# Tuning a nanobody against a nucleotidyl transferase domain

Our target was a polymerase nucleotidyl transferase domain-containing protein from unclassified Methanosarcinales: MGKERSKLIKSLKEFKDIICQKYDIKEVILFGSQVSGTADEESDVDLIVVGDEFKDKSPLKRPFELYLEWTMDYPVDFLCYTPEEFEEKRNEISIVRHAIHEGIAI

Our starting binder was a 118-residue nanobody: QVQLVESGGGLVQAGGSLRLSCVVSGSTSSDYMMGWYRQAPGKQRELVAAIIPDDSLLYVDSVKGRFTISKDNAKKTVYLQMNSLKPEDTADYFCNLILFDDRARHVWGQGTQVTVSS

Backbone model:
């Protein structure tokens, strides 16, 4: 249980290092089933990604390069925000606010 | 279910060219992205080139100007034209789809070896 999450977090830190080298990314937050303790080894990974990289990109186009860099064997979903949008979302009742309180900053 | 079969690898002299092909078979109910990745011995698998949903092309810096990714929708085939090959390009090359159902997930081919001799 703790070993599986520790392996995932290590891999996510490596992923964050890669994307921060290539793109203007500031924060990555793990949330969802992997954090709540309901996940198994094959459970999906849910990530919030914050960075200026997403400025001037439509929401649908924001995660494409991240999906290309993601080579782990977990199905993944990326919620991508600029820092300004992230700050706005943390101050309202939202999935982002929940993820900040319950998630794991990578 | 979706299957990917790569071909076109082999041994080539530095400065030479190869064209990799990837035939996509089966069906998908969702949108997808296509790409080529490579993995040299003892190294992590890395992106080489991709076609994203708006048909824009992405390349890793080390192959820009030398490699060209393309597709033929009628043949359900993705290509990687590799020119001006260098020994550093030696790797297993993998075709990849990223399927978007509820979450994104990769589908990988078995790979095709490219060896560039000096």
């Amino acid at each position: 249980m703790g070993k599986e999450r520790s392996k995932l977090i290590k891999s996510l830190k490596e992923f964050k290092d890669i994307i921060c080298q290539k793109y203007d990314i500031k924060e990555v937050i793990l949330f969802g089933s992997q954090v709540s303790g309901t996940a198994d080894e094959e459970s999906d990974v849910d990530l919030i990604v914050v960075g200026d990289e997403f400025k001037d990109k439509s929401p649908l186009k924001r995660p494409f390069e991240l999906y290309l860099e993601w080579t782990m064997d977990y199905p993944v979903d990326f919620l991508c925000y600029t820092p300004e949008e992230f700050e706005e979302k943390r101050n309202e009742i939202s999935i982002v606010r929940h993820a900040i309180h319950e998630g794991i900053a990578i | 279910q979706v299957q990917l079969v790569e071909s076109g690898g082999g041994l080539v002299q530095a400065g030479g060219s190869l064209r990799l092909s990837c035939v996509v078979s089966g069906s998908t109910s969702s949108d997808y992205m296509m790409g080529w990745y490579r993995q040299a011995p003892g190294k992590q698998r890395e992106l080489v080139a991709a076609i994203i949903p708006d048909d824009s092309l992405l390349y890793v810096d080390s192959v820009k100007g030398r490699f060209t990714i393309s597709k033929d929708n009628a043949k359900k085939t993705v290509y990687l034209q590799m020119n001006s090959l260098k020994p550093e390009d030696t790797a297993d090359y993998f075709c990849n789809l990223i399927l978007f159902d509820d979450r994104a997930r990769h589908v990988w081919g078995q790979g095709t070896q490219v060896t560039v001799s000096s």

The target site combined helical residues (K61, F64, E65, Y67, L68), strand residues (V45, D46, V76, D77) and loop residues (Y23, D44, W70, Y74, P75). Numbering runs sequentially along each chain, not by an antibody scheme.

Every structure and binding effect here was computed rather than measured. Each variant was built on the best binder so far, which we'll call the template.

## 1. Position 103

We began in CDR3 with R to Y at position 103. The arginine lay against target D44, P75, V76 and D77, forming salt bridges with D44 and D46. Predicted binding was stronger, and this became the template. Tyrosine kept those neighbours and both packed against and hydrogen-bonded to D46, so ring packing may matter more here than charge.

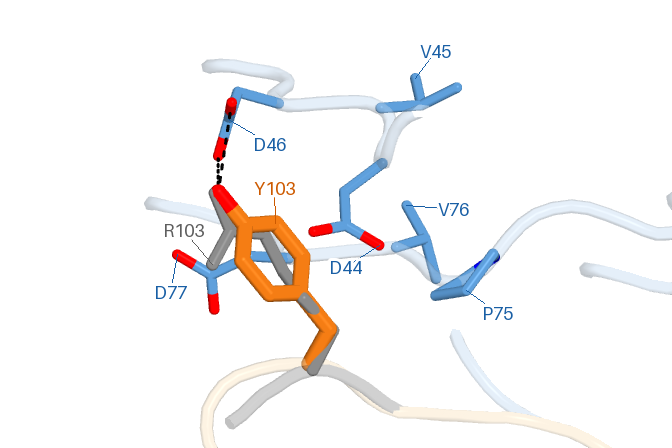
R to Y at position 103, old side chain gray and new orange, with target D44, D46 and P75 to D77 in blue. The close-ups each come from a single predicted structure, whose polar contacts are dashed; only those that persist from model to model count as bonds in the text.

## 2. Position 103

Next came Y to K at position 103, replacing the ring against target D46. The modelled interface was plausibly less stable, so the template stayed. Lysine made a salt bridge with D46 but no longer packed against it, again suggesting that charge could not replace the ring.

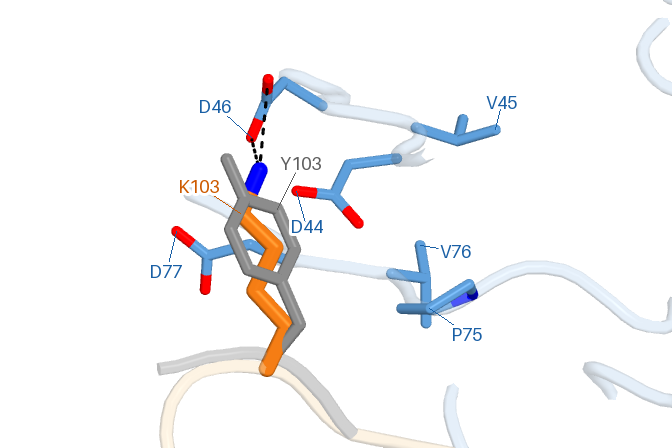
Y to K at position 103, near target D44, D46 and D77.

## 3. Position 50

In CDR2, A to L at position 50 replaced an alanine touching target L68. With this mutation, predicted binding went down sharply. No reliable pose emerged; probably leucine was too large for the space.

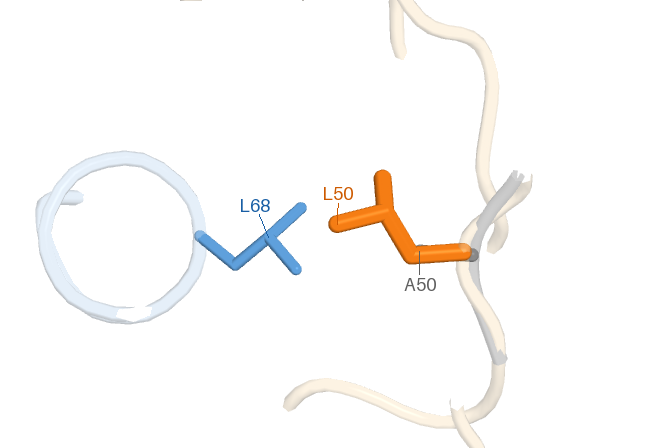
A to L at position 50, overlaid on the earlier pose beside target L68.

## 4. Position 98

I to Y at position 98 changed a CDR3 residue resting on target Y67 and L68. Predicted affinity stood below the template's. Tyrosine kept only Y67, and although binder L58 reached target E65, binder Y103 lost target D44 and D46. The bulkier ring may have shifted the loop.

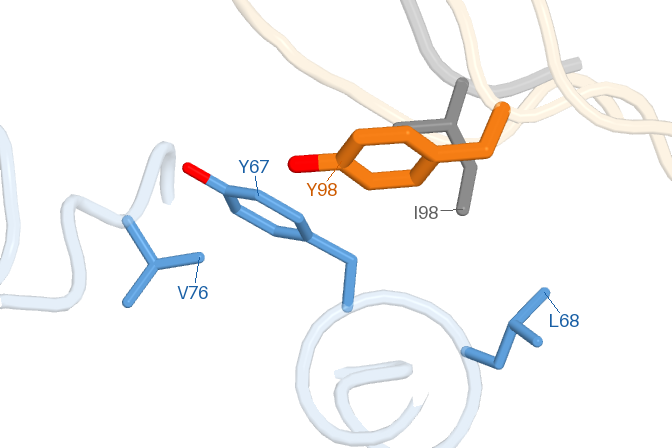
I to Y at position 98, near target Y67, L68 and V76.

## 5. Positions 52 and 100

This variant paired I to Y at position 52 with F to L at position 100. Both old residues touched target F64, and the phenylalanine also met Y67. The computation gave tighter binding, and both mutations were carried forward.

Binder Y52 kept F64, added L68 and hydrogen-bonded to E65, plausibly suiting a greasy patch with an acidic edge. Binder L100 kept only Y67, which binder M33 now reached too. This variant alone could not divide the credit.

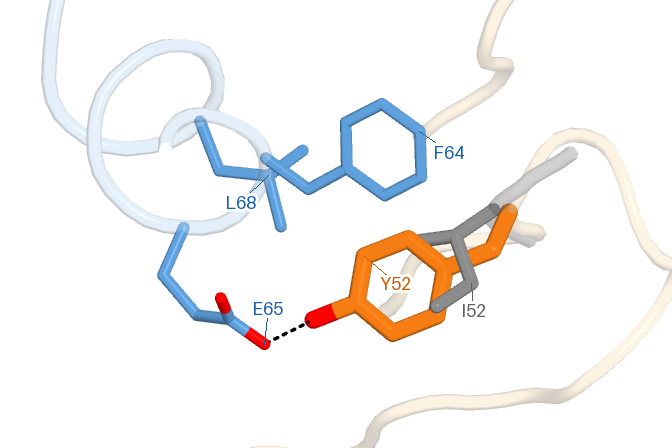
I to Y at position 52, near target F64, E65 and L68.

## 6. Positions 53, 100, 102 and 104

Here we had P to N at position 53, L to Y at 100, D to Q at 102 and A to V at 104. Proline had touched target F64, leucine and alanine met Y67, and aspartate grazed D77. Alanine also shared a backbone hydrogen bond with V76. Together, the mutations were expected to make binding much weaker.

Binder Y100 added F64, V104 added packing against V76, and Q102 still grazed D77. However, binder N53 lost steady contact, and Y103 traded its hold on D46 for a hydrogen bond to D44. No single culprit was isolated.

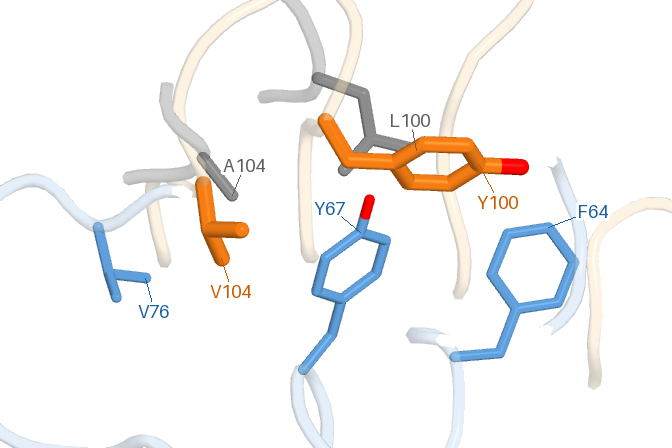
A to V at position 104 and L to Y at 100, near target F64, Y67 and V76.

## 7. Position 50

A to P at position 50 replaced the alanine beside target L68. Modelled binding was weaker. Proline still touched L68, so the contacts did not explain the loss; perhaps its ring strained the backbone.

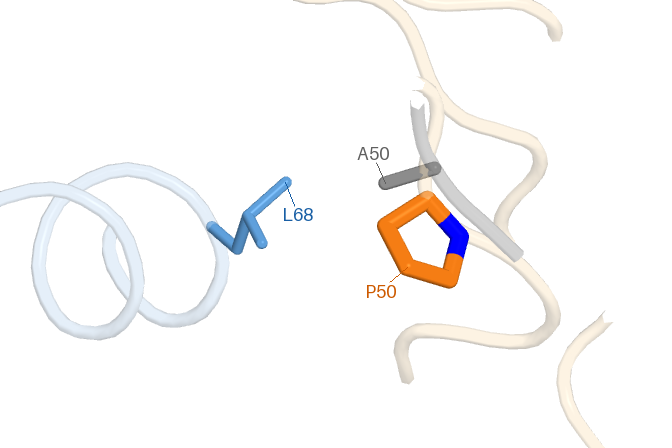
A to P at position 50, beside target L68.

## 8. Positions 52 and 54

Y to Q at position 52 came with D to S at position 54. Tyrosine had engaged target F64, E65 and L68, while aspartate paired with K61. The predicted interface was plausibly less stable. Glutamine only brushed F64 and E65, and serine found no lasting partner. Losing the ring, the salt bridge or both probably mattered.

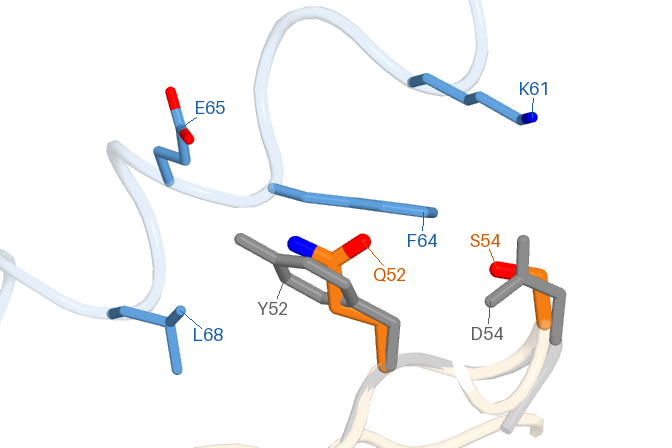
Y to Q at position 52 and D to S at 54, near target K61, F64, E65 and L68.

## 9. Positions 58, 99, 102 and 106

This variant combined L to K at position 58, L to Q at 99, D to K at 102 and H to Y at 106. Binder L58 had grazed target L68, L99 had no steady partner, and D102 grazed D77. Histidine lay against target W70 and hydrogen-bonded to the Y67 and W70 backbones. With these mutations, predicted binding went up, giving a new template.

Binder K58 formed a salt bridge with E65 and leaned on L68, while K102 paired with D77. Binder Y106 packed against Y67 and W70, keeping the Y67 backbone bond, and Q99 stayed unengaged. Matching the target's acids plausibly helped, though no mutation was isolated here.

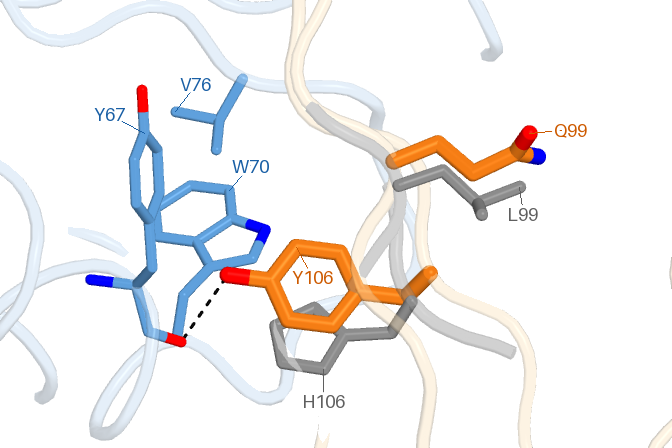
H to Y at position 106 and L to Q at 99, with target Y67, W70 and V76.

## 10. Positions 50, 52, 54 and 106

Then came A to T at position 50, Y to H at 52, D to P at 54 and Y to H at 106. The old CDR2 residues covered target K61, F64, E65 and L68, and binder Y106 met Y67 and W70. Predicted affinity stood far below the template's.

Binder T50 kept L68, but H52 held only F64, P54 lost K61, and neighbouring P53 left F64. Binder H106 exchanged Y67 packing for the W70 backbone bond. The losses along the target helix probably added up.

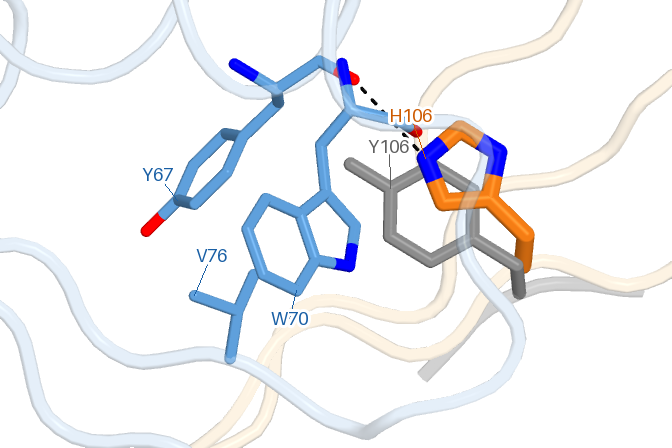
Y to H at position 106, near target Y67, W70 and V76.

## 11. Positions 103 and 106

Y to W at position 103 accompanied Y to E at position 106. The first tyrosine had spanned target D44, D46 and P75 to D77; the second met Y67 and W70. The computation gave much weaker binding. Without a trustworthy pose, we could only suspect crowding by tryptophan or lost packing with glutamate.

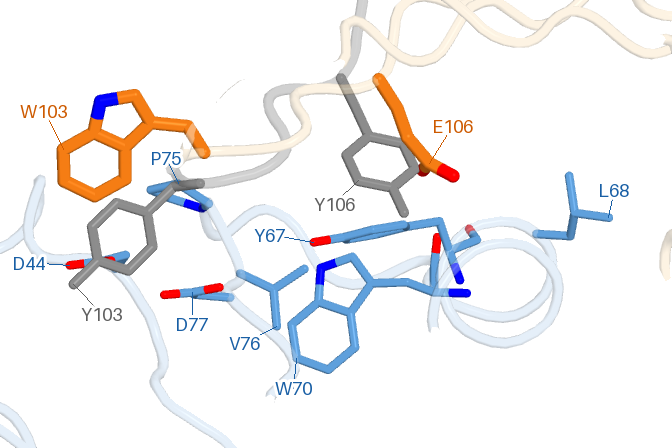
Y to W at position 103 and Y to E at 106, with target D44, Y67, W70 and P75 to D77.

## 12. Positions 53 and 103

P to R at position 53 and Y to E at position 103 replaced residues touching target F64 and the D46 patch, respectively. The pair was expected to weaken binding greatly. The binder could not be placed reliably. Glutamate may have been repelled by target D44, D46 and D77, though arginine could share the blame.

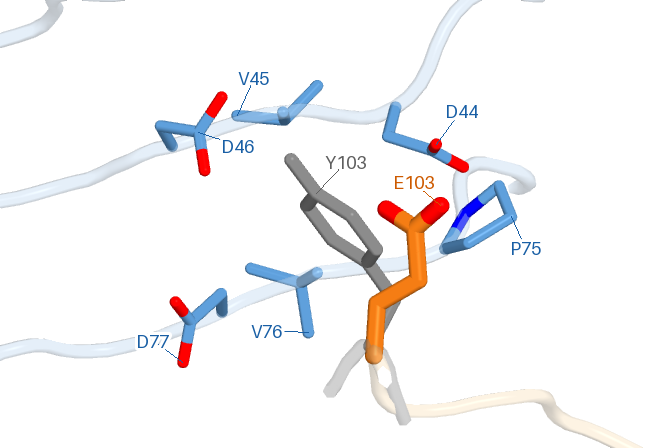
Y to E at position 103, overlaid on the earlier pose near target D44, D46 and D77.

## 13. Position 100

L to F at position 100 restored the starting residue where leucine touched target Y67. Predicted binding was weaker. Phenylalanine reached both F64 and Y67, so lost contact was not the explanation; leucine may simply have fitted more comfortably.

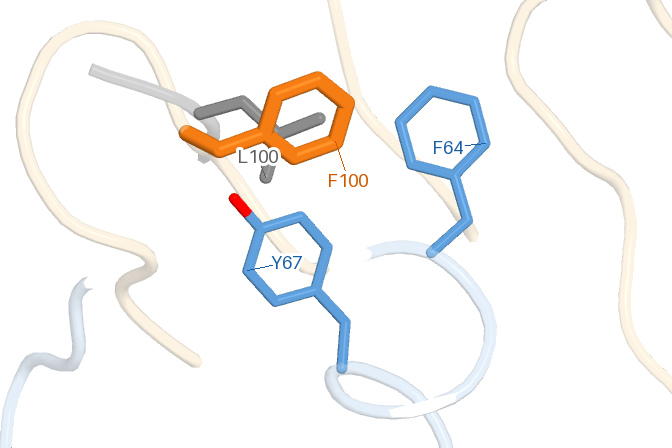
L to F at position 100, near target F64 and Y67.

## 14. Positions 58 and 98

K to Y at position 58 came with I to V at position 98. Lysine had engaged target E65 and L68, and isoleucine touched Y67. The modelled interface was plausibly less stable. Tyrosine kept L68 without the salt bridge, and the shorter valine lost steady contact. Either loss could have been responsible.

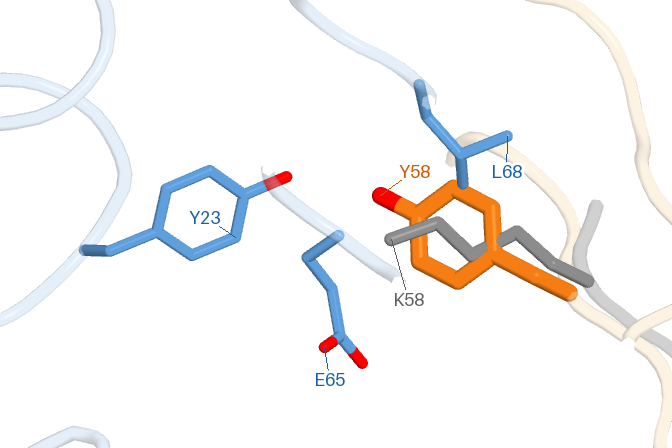
K to Y at position 58, near target Y23, E65 and L68.

## 15. Position 106

Y to L at position 106 replaced the ring against target Y67 and W70. With this mutation, predicted binding went down. Leucine touched target W70 and T71 but neither packed against Y67 nor bonded to its backbone, suggesting that tyrosine's ring and hydroxyl suited this spot.

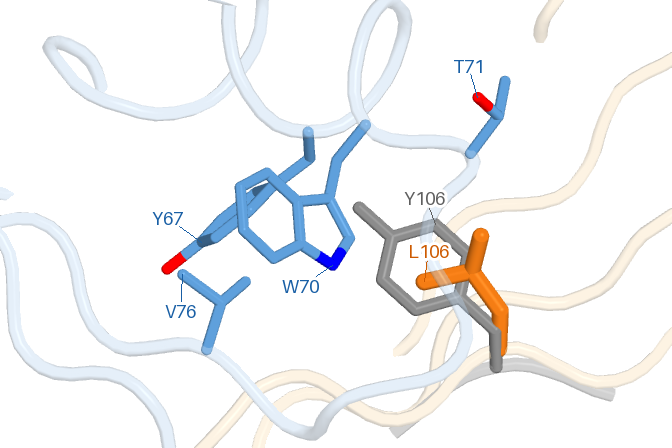
Y to L at position 106, near target Y67, W70 and T71.

## 16. Positions 33, 53, 103 and 105

Here we had M to W at position 33, P to L at 53, Y to S at 103 and R to K at 105. The CDR1 methionine had covered target F64, Y67 and L68. Proline met F64, tyrosine the D46 patch, and arginine P75. Predicted affinity stood far below the template's. No dependable pose emerged, leaving crowding at 33 and lost packing at 103 as guesses.

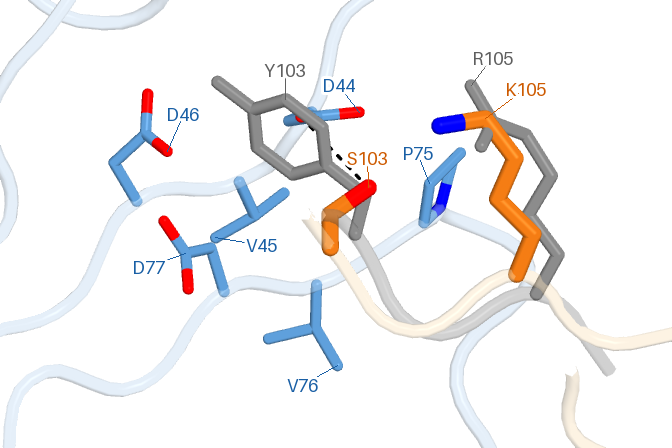
Y to S at position 103 and R to K at 105, with target D44, D46 and P75 to D77.

## 17. Position 54

D to E at position 54 lengthened the acid paired with target K61. The computation gave essentially unaltered binding, and the template stayed. Glutamate only brushed K61 and F64, suggesting that a close salt bridge was dispensable here.

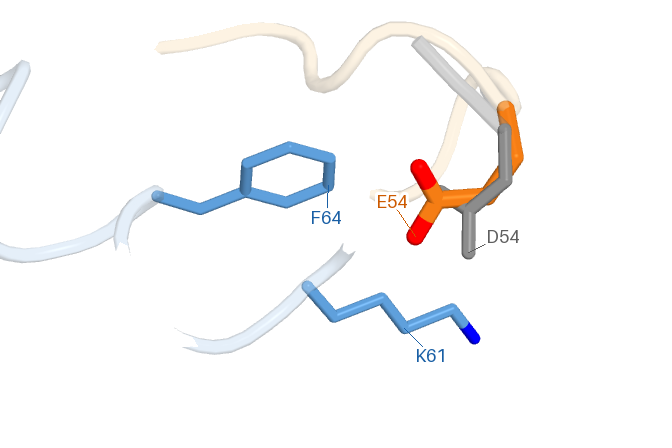
D to E at position 54, near target K61 and F64.

## 18. Position 100

L to P at position 100 replaced the leucine against target Y67. This mutation was expected to make binding weaker. Proline touched F64 and Y67, and some packing appeared elsewhere, but binder K58 lost its E65 salt bridge and binder R105 left P75. A stiffer loop may have shifted the binder.

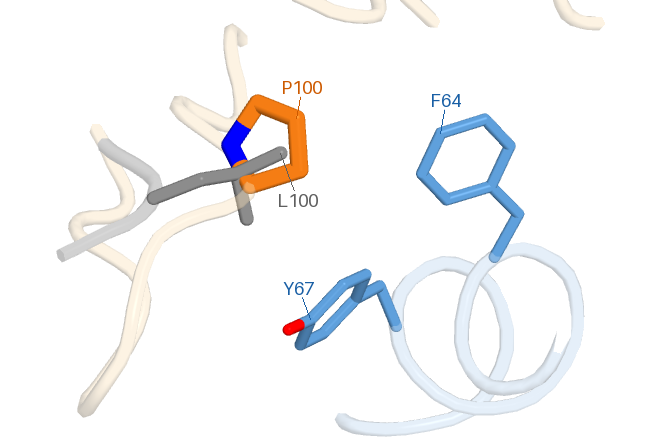
L to P at position 100, near target F64 and Y67.

## What the predictions favored

Variant 9, which also carried the mutations of variants 1 and 5, was best overall, with predicted binding far stronger than at the start and a confidently modelled interface.

Its sequence was: QVQLVESGGGLVQAGGSLRLSCVVSGSTSSDYMMGWYRQAPGKQRELVAAIYPDDSLKYVDSVKGRFTISKDNAKKTVYLQMNSLKPEDTADYFCNLIQLDKYARYVWGQGTQVTVSS

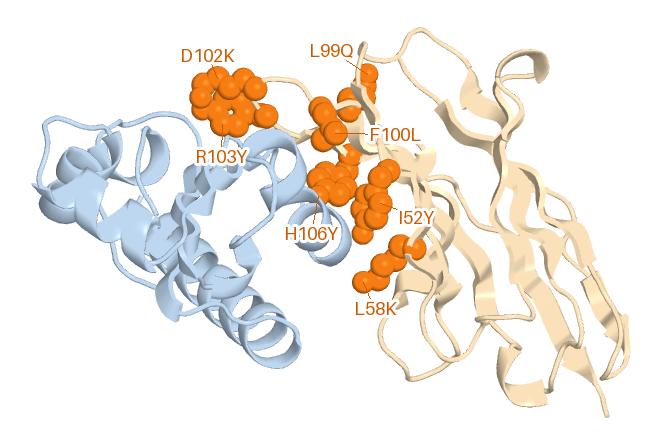
The final complex, target pale blue and binder pale orange, with side chains that differ from the start as orange spheres.

Against target F64, Y67 and L68, the predictions favored a hydrophobic cover from binder M33, L47, P53, I98 and L100, with a small alanine at 50. Binder Y37 and A104 added hydrogen bonds to the target's backbone.

Around that core, they favored tyrosines at 52, 103 and 106, each able to pack and hydrogen-bond at once. The best design also placed lysines at 58 and 102 opposite target E65 and D77, though neither was tested alone, and either acid served at 54.

The predictions argued against bulk at 50 or 98, proline at 50 or 100, phenylalanine at 100, and giving up the tyrosines at 103 and 106.